Side-chain preferences of a minibinder against the immunity protein Imm1

The target was the immunity protein Imm1 from Pseudonocardiaceae, or possibly one domain of it, with the sequence: MRAVTRYAWADTAFDLAWTLAVTTGRTEYEVLAAYGVGGDAQPTDVTFEAALAEHNEHVDDYGLLQLTRHDECVLAIEPNGWVGNAPAVARQLASPSGLFVSVYWSANGDHQIVQARDGQLVGRFDPTFIGLPAGANDMLPGWVEPEDFPLDHLKSASLAAVERVTAVAFEESWLTTPLPTYRLPA

The starting design was a minibinder of 88 residues: MKRKGIEDQGIVLAQVAKDDPSIYDDKEASLMVMATLKILVFSEEELDPEAKAREFMDAVGITDPEKRERIREIVSKQYRKHLKRKRR

Here is the predicted structure of the unmutated complex.
């Protein structure tokens, strides 16, 4: 439970909608291409909160993608977006080899984890149902155990799962630090 | 690329927030409403909403009668609205 404790801030203070994706084996250019961003795009460095506020004013016009690199991994963050939670994007960014995981959640209770490895989808599931009888999940990774996603700690457990899969411990400071931010095509 | 369209789940959960916003003052109860409605909405079969809510509340150990009744009422109401939308 040490990793869940590290992420307790997500359970109490993070009622916004977002997608976090972490991938290995890909360059930032490859990640941008998978999200539909052209190679000559120029980013603006803004915080997650500023990006979310901009997106809320332009919700039908364009999405936003924030990128950073940590060690050998590229992190992609979408305020109120879910491009990186699509199975096709996950397969592309884990191809031909590598690892991709993303988590999406919303203020209304939407929640999905997607994992791909070496070009193949490994998991797509809603952690809400891991600790409940007879869930709606149709593709569970083999590492998932019932106690991994207690109902009252789904967000912290989701970040712990990303760390378990990628060895990247997400830092809350990445939400408050300006990051390169790109517009996603409508 | 455009935003994905609203799924039936999203419509039902947004309707809970509109009709019964005070349920979100109780995190356990609101999560139970949301989890139960997700299952009911995604099922190909028409299920008994009160039986499903009871099954889930029993699994997590919700025993307070007023809380159980509130959860049951919201789940039943919103599932009935969902079924009416589908019958059009």
């Amino acid at each position: 439970m040490r990793a869940v404790t590290r992420y307790a801030w997500a359970d109490t203070a993070f009622d916004l909608a977002w997608t976090l994706a972490v991938t290995t084996g890909r360059t930032e250019y490859e990640v941008l291409a998978a999200y539909g961003v052209g190679g000559d795009a120029q980013p603006t460095d803004v915080t997650f909160e500023a990006a979310l506020a901009e997106h809320n004013e332009h919700v039908d016009d364009y999405g936003l993608l924030q990128l950073t690199r940590h060690d050998e991994c590229v992190l992609a963050i979408e305020p109120n977006g879910w491009v990186g939670n699509a199975p096709a994007v996950a397969r592309q960014l884990a191809s031909p080899s590598g690892l991709f995981v993303s988590v999406y959640w919303s203020a209304n209770g939407d929640h999905q984890i997607v994992q791909a490895r070496d070009g193949q989808l490994v998991g797509r599931f809603d952690p809400t149902f891991i600790g409940l009888p007879a869930g709606a999940n149709d593709m569970l990774p083999g590492w998932v155990e019932p106690e991994d996603f207690p109902l009252d700690h789904l967000k912290s457990a989701s970040l712990a799962a990303v760390e378990r899969v990628t060895a990247v411990a997400f830092e809350e400071s990445w939400l408050t630090t300006p990051l390169p931010t790109y517009r996603l095509p409508a | 690329m455009k935003r994905k369209g609203i799924e039936d789940q999203g419509i039902v959960l947004a309707q809970v927030a509109k009709d019964d916003p005070s349920i979100y003052d109780d995190k356990e109860a609101s999560l139970m409403v949301m989890a139960t409605l997700k299952i009911l909405v995604f099922s190909e079969e028409e299920l008994d909403p009160e039986a499903k809510a009871r099954e889930f509340m029993d699994a997590v150990g919700i025993t307070d009668p007023e809380k159980r009744e509130r959860i049951r009422e919201i789940v039943s109401k919103q599932y009935r609205k969902h079924l009416k939308r589908k019958r059009r």

The site consisted largely of target loops. The binder's first helix lay against target Asn108 and Asp110, its third ran across Gly109, Asp126, Thr128, Phe129 and Leu151, and its fourth covered Leu132 and Pro133. All structures and binding effects described here were computed, and experiments would be needed to confirm them. Each step altered the best design so far, the incumbent, and was compared with it.

The first step combined Leu13 to Pro with Lys38 to Glu and gave a poorer predicted binder. Binder Leu13 had rested on target Asn108. Lys38 had formed a salt bridge with target Asp126, hydrogen-bonded to Thr128 and the Gly109 backbone, and lain against Phe129. The variant could not be placed reliably. Proline may have disrupted the first helix, and glutamate may have repelled Asp126, but the effects were not separated.

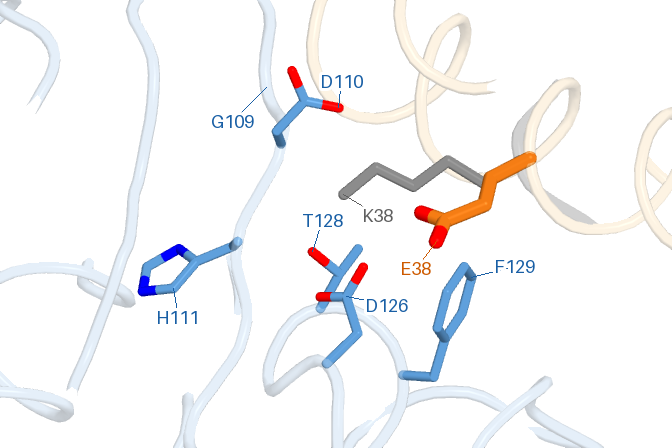
Binder Lys38 to Glu beside target Gly109, Asp126, Thr128 and Phe129, with the old side chain gray, the new one orange and target residues blue. In every panel, a dashed line is a polar contact in that particular model; the text follows the consensus of the predictions, so the two can differ.

Leu31 to Val, in the third helix, left predicted binding about the same. Valine met target Leu151 as leucine had, and binder Val60 also came against that residue. This hydrophobic contact apparently tolerated a shorter side chain, but the swap was not kept.

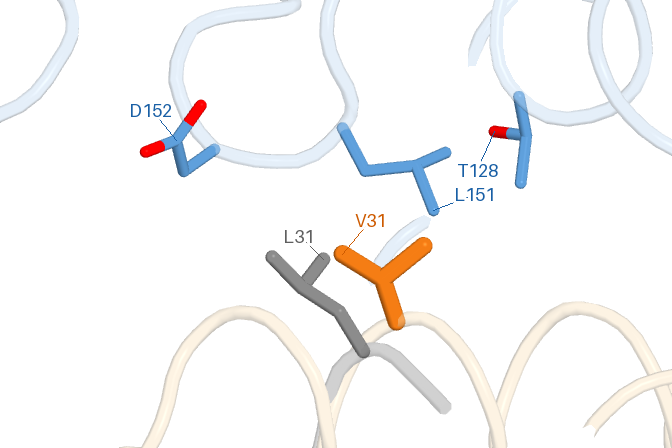
Binder Leu31 to Val near target Thr128, Leu151 and Asp152.

Swapping Arg3 to Val made no appreciable difference in silico. The arginine, in the binder's opening loop, had lacked a steady partner, whereas valine touched target Ala86. Binder Ile6 reached target Tyr104, binder Leu13 met target Gly109, and the hydrogen bond to target Asp110 passed from binder Gln9 to the Gly10 backbone. The rearrangement brought no net benefit, and Arg3 stayed.

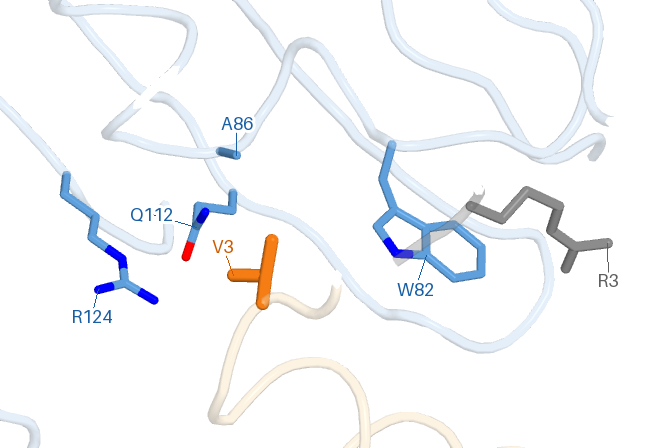
Binder Arg3 to Val among target Trp82, Ala86, Gln112 and Arg124.

Leu13 to Asn was predicted to impair binding. Leucine had packed against target Asn108 from the first helix, and its replacement left no dependable model of the complex. Asparagine is more polar and less favorable in a helix, so poorer packing or a less stable helix could have been responsible.

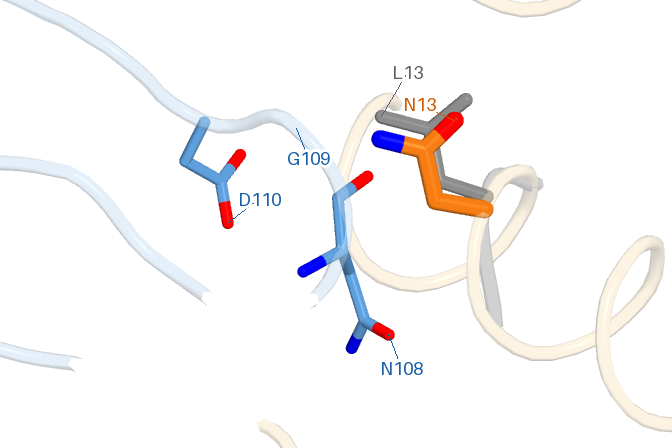
Binder Leu13 to Asn beside target Asn108, Gly109 and Asp110.

The variant carrying Glu55 to Tyr underperformed the incumbent in silico. Glutamate had leaned on target Pro133 from the fourth helix, while the tyrosine variant's position was uncertain. Aromatic rings often stack well on proline, but here the added bulk or the lost charge may have outweighed any such benefit.

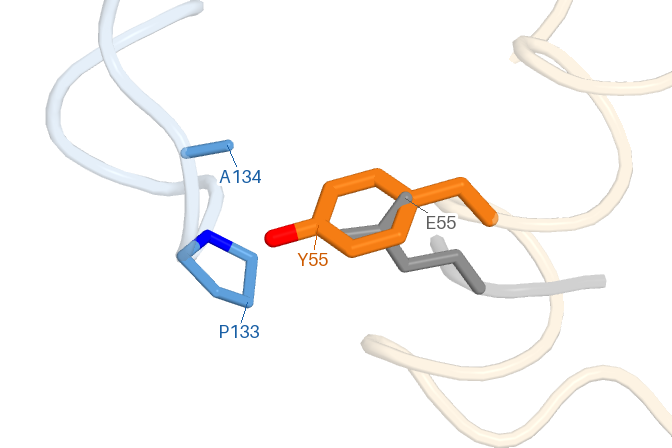
Binder Glu55 to Tyr next to target Pro133 and Ala134.

Lys2 to Arg, made together with Leu13 to Gly, was inferior by the score. Binder Lys2 had made no lasting contact, Leu13 had lain on target Asn108, and the variant had no well-defined placement. Glycine removes the side chain and loosens helices, making it the likelier cause in view of the asparagine result, although a contribution from Arg2 could not be excluded.

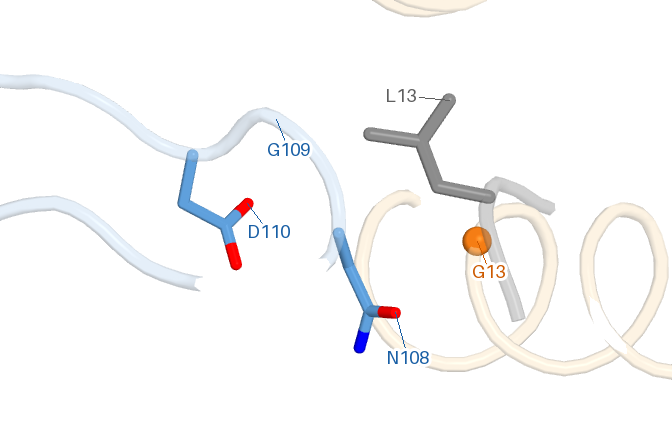
Binder Leu13 to Gly beside target Asn108, Gly109 and Asp110.

With Ala59 to Lys, the design was expected to be a weaker binder. Alanine's methyl group had sat against target Pro133, and a long, charged side chain plausibly fitted that nonpolar spot poorly, though no reliable complex was available to show it. The starting design remained the incumbent.

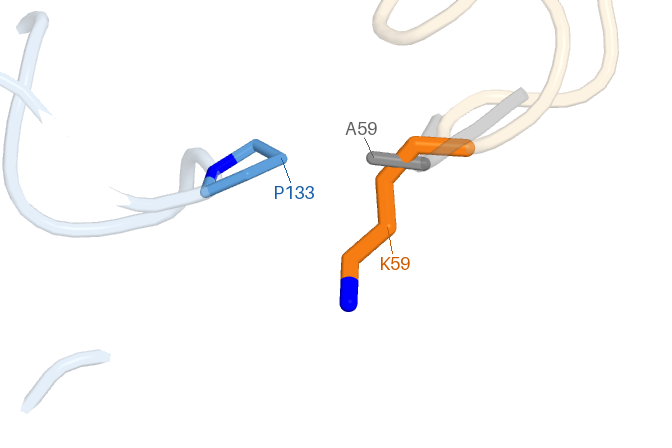
Binder Ala59 to Lys next to target Pro133.

Ile6 to Asn produced a far better predicted binder. Isoleucine, in the first helix, had not engaged the target steadily, whereas asparagine lay against target Asp110 and hydrogen-bonded to it. An amide can donate a hydrogen bond to a carboxylate, which a hydrocarbon cannot. Elsewhere, binder Arg3 met target Tyr104, binder Gln9 bonded to the target's Gly109 backbone, and binder Ala35 settled on target Leu151, suggesting a better fit across the site. The Asn6 variant became the incumbent.

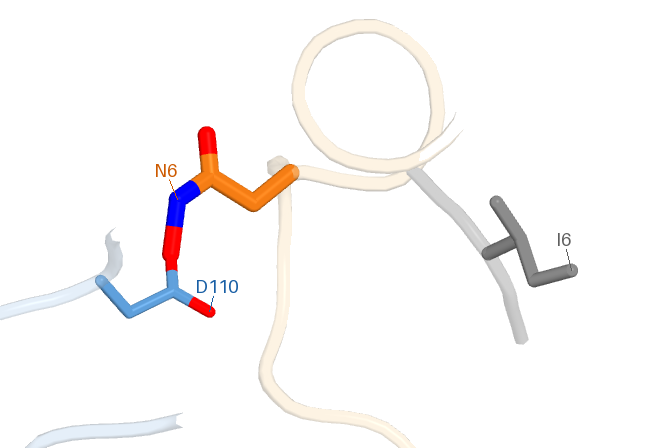
Binder Ile6 to Asn next to target Asp110.

Pairing Lys27 to Ile with Met32 to Gln was predicted to impair binding severely. Both third-helix residues had been peripheral in the incumbent, with Lys27 grazing target Asp11, Thr12 and Asp152, and Met32 just reaching target Leu151. The variant could not be positioned with confidence. Such light contacts hardly explained so large a loss, although removing a positive charge near aspartates, or a methionine that might support the fold, could have contributed.

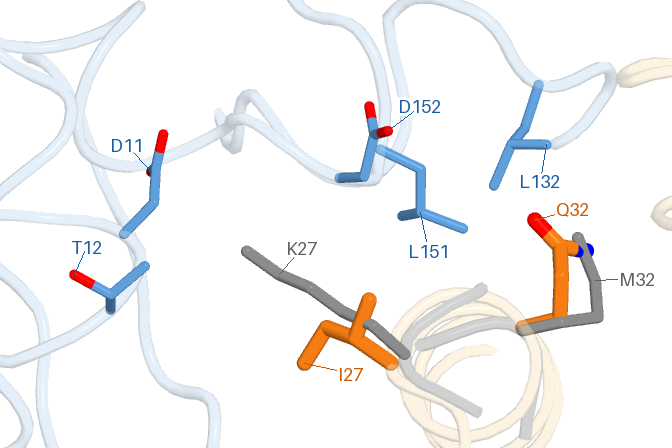
Binder Lys27 to Ile and Met32 to Gln near target Asp11, Thr12, Leu151 and Asp152.

Glu55 to Met was far inferior by the score. Glutamate had still rested on target Pro133, and again its replacement left the binding arrangement unresolved. Since both flexible methionine and aromatic tyrosine fared worse, the charge or polarity of glutamate probably mattered in a way that the proline contact did not reveal.

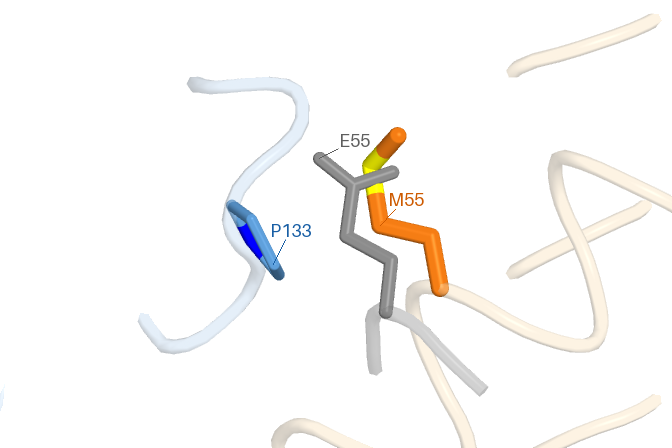
Binder Glu55 to Met next to target Pro133.

Changing Ala35 to Leu gave a much poorer predicted binder. Leucine kept alanine's contact with target Leu151, but binder Leu31 lost its own hold on that residue. Binder Gln9 also lost its bond to the target's Gly109 backbone, and binder Glu55 left target Pro133. Losses across all three contacting helices suggested that the larger side chain had wedged the surfaces apart.

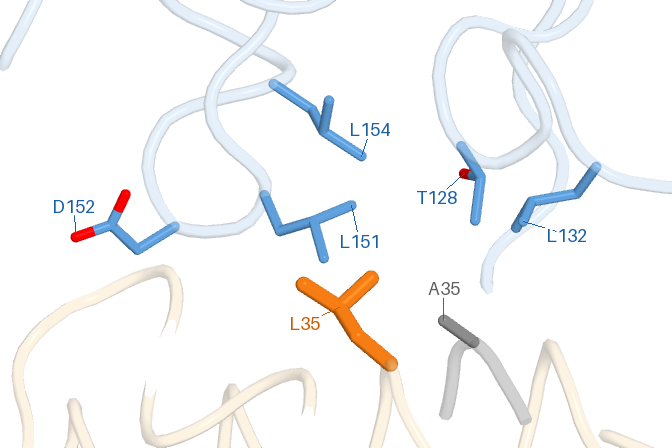
Binder Ala35 to Leu among target Thr128, Leu132, Leu151 and Leu154.

Gln9 to Leu was predicted to improve binding. Glutamine had hydrogen-bonded to the backbone of target Asn108 and Gly109, and leucine packed against those same residues. Binder Asn6 gained a hydrogen bond to target Ser106, while binder Phe42 and Phe56 met target Asp110 and Phe129, respectively. Hydrogen bonds at an interface must compete with water, so covering this loop with a nonpolar, helix-favoring residue may have been worth more. Leu9 was carried forward alongside Asn6.

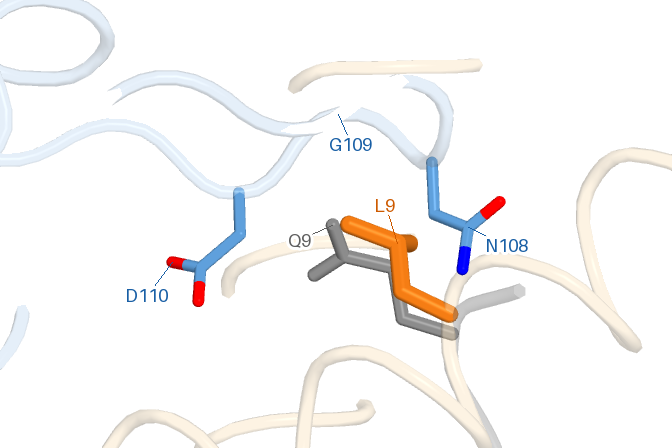
Binder Gln9 to Leu beside target Asn108, Gly109 and Asp110.

The swap of Leu31 to Ile was about level with the incumbent by the score. Isoleucine preserved the packing against target Leu151 and Asp152, although binder Ala35 drew away from Leu151. Together with the valine result, this implied that the exact shape of the aliphatic side chain mattered little. Leu31 was retained.

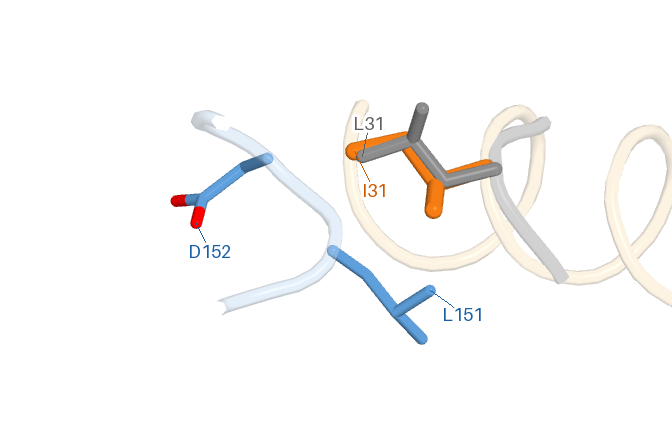
Binder Leu31 to Ile near target Leu151 and Asp152.

Predicted binding was essentially unchanged by Asn6 to Ser. Asparagine had bonded to target Ser106, made a backbone hydrogen bond to Asn108, and lain against Asn108 and Asp110. Serine kept only the Asp110 packing. Binder Lys2 replaced Arg3 against target Trp82, Arg3 also left target Tyr104, and binder Phe42 left Asp110. A small polar residue therefore seemed more important here than any particular hydrogen bond. Asn6 stayed in place.

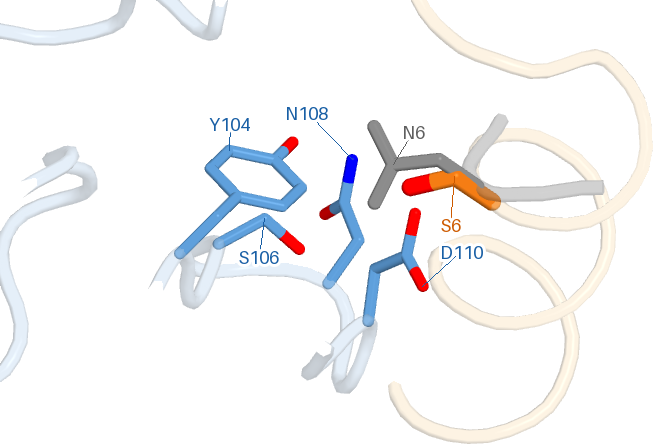
Binder Asn6 to Ser among target Tyr104, Ser106, Asn108 and Asp110.

After Gly10 to Tyr, the design was expected to be a far weaker binder. Glycine had only brushed target Asn108, whereas tyrosine pressed against it, and binder Leu13 regained a contact there that the incumbent lacked. However, binder Asn6 lost its bond to target Ser106, and binder Leu9 and Phe42 parted from target Gly109 and Asp110, respectively. The ring probably needed more room than the gap between helix and loop allowed.

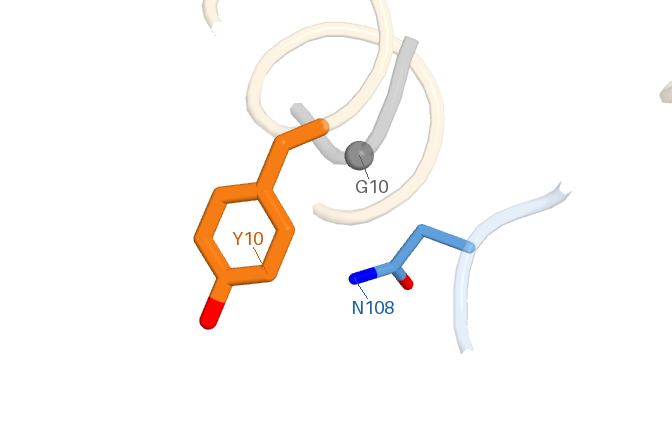
Binder Gly10 to Tyr next to target Asn108.

Met34 to Phe combined with Ile39 to Lys outperformed the incumbent in silico. In the third helix, methionine had lain on target Thr128, while phenylalanine lay on Gly109. Lysine kept isoleucine's contact with target Phe129. A flat ring can cover the exposed backbone of a glycine, and lysine can rest its methylene groups on an aromatic ring while its charge stays solvated. Either could have helped, but neither swap was tested alone. Both were kept.

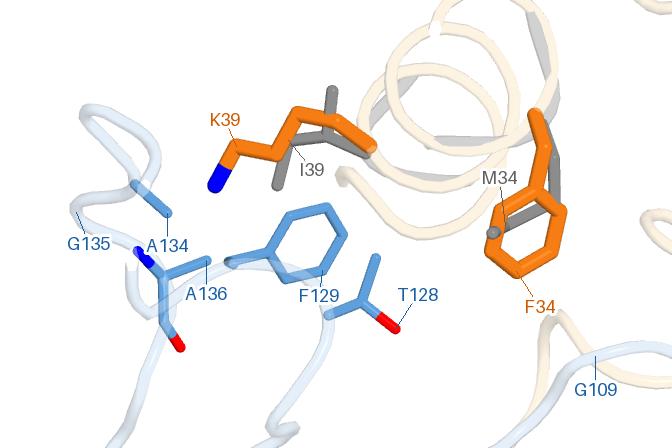
Binder Met34 to Phe and Ile39 to Lys near target Gly109, Thr128, Phe129 and Ala136.

The best design of the series carried Asn6, Leu9, Phe34 and Lys39. It was a far better predicted binder than the start, with a confidently modelled interface, and its sequence was: MKRKGNEDLGIVLAQVAKDDPSIYDDKEASLMVFATLKKLVFSEEELDPEAKAREFMDAVGITDPEKRERIREIVSKQYRKHLKRKRR

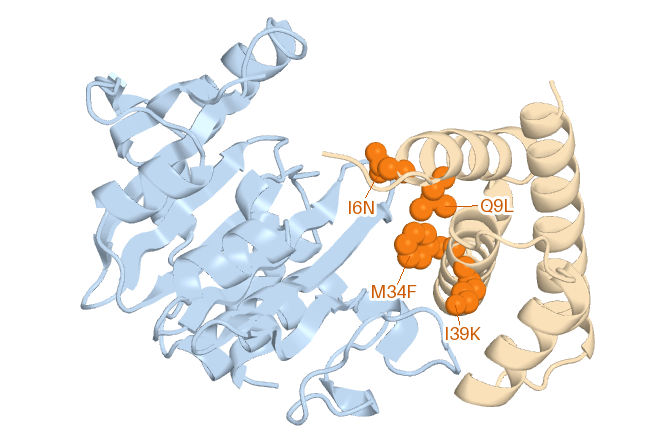
The whole final complex, with the target pale blue, the binder pale orange and the side chains that differ from the start as orange spheres.

Taken together, the predictions favored a close fit of the first helix to the target's Ser106 to Asp110 segment. This called for a small polar residue at binder position 6, either asparagine or serine, and leucine over glutamine at position 9. In the third helix, Lys38 linked target Asp126, Thr128 and Gly109, although its contribution was never isolated, and Phe34 and Lys39 were favored as a pair against target Gly109 and Phe129. Target Leu151 suited an aliphatic residue at binder position 31 and a small one at 35. In the fourth helix, Glu55 and Ala59 were preferred against target Pro133, beside Phe56, which covered the neighboring hydrophobic patch and was never varied.

The predictions disfavored bulk at binder positions 10 and 35, lysine at 59, and uncharged, largely hydrophobic replacements for Glu55. Poor helix formers at position 13 were also disfavored in the starting design, while paired swaps gave reason for caution about reversing the charge of Lys38 or replacing Lys27 and Met32 together.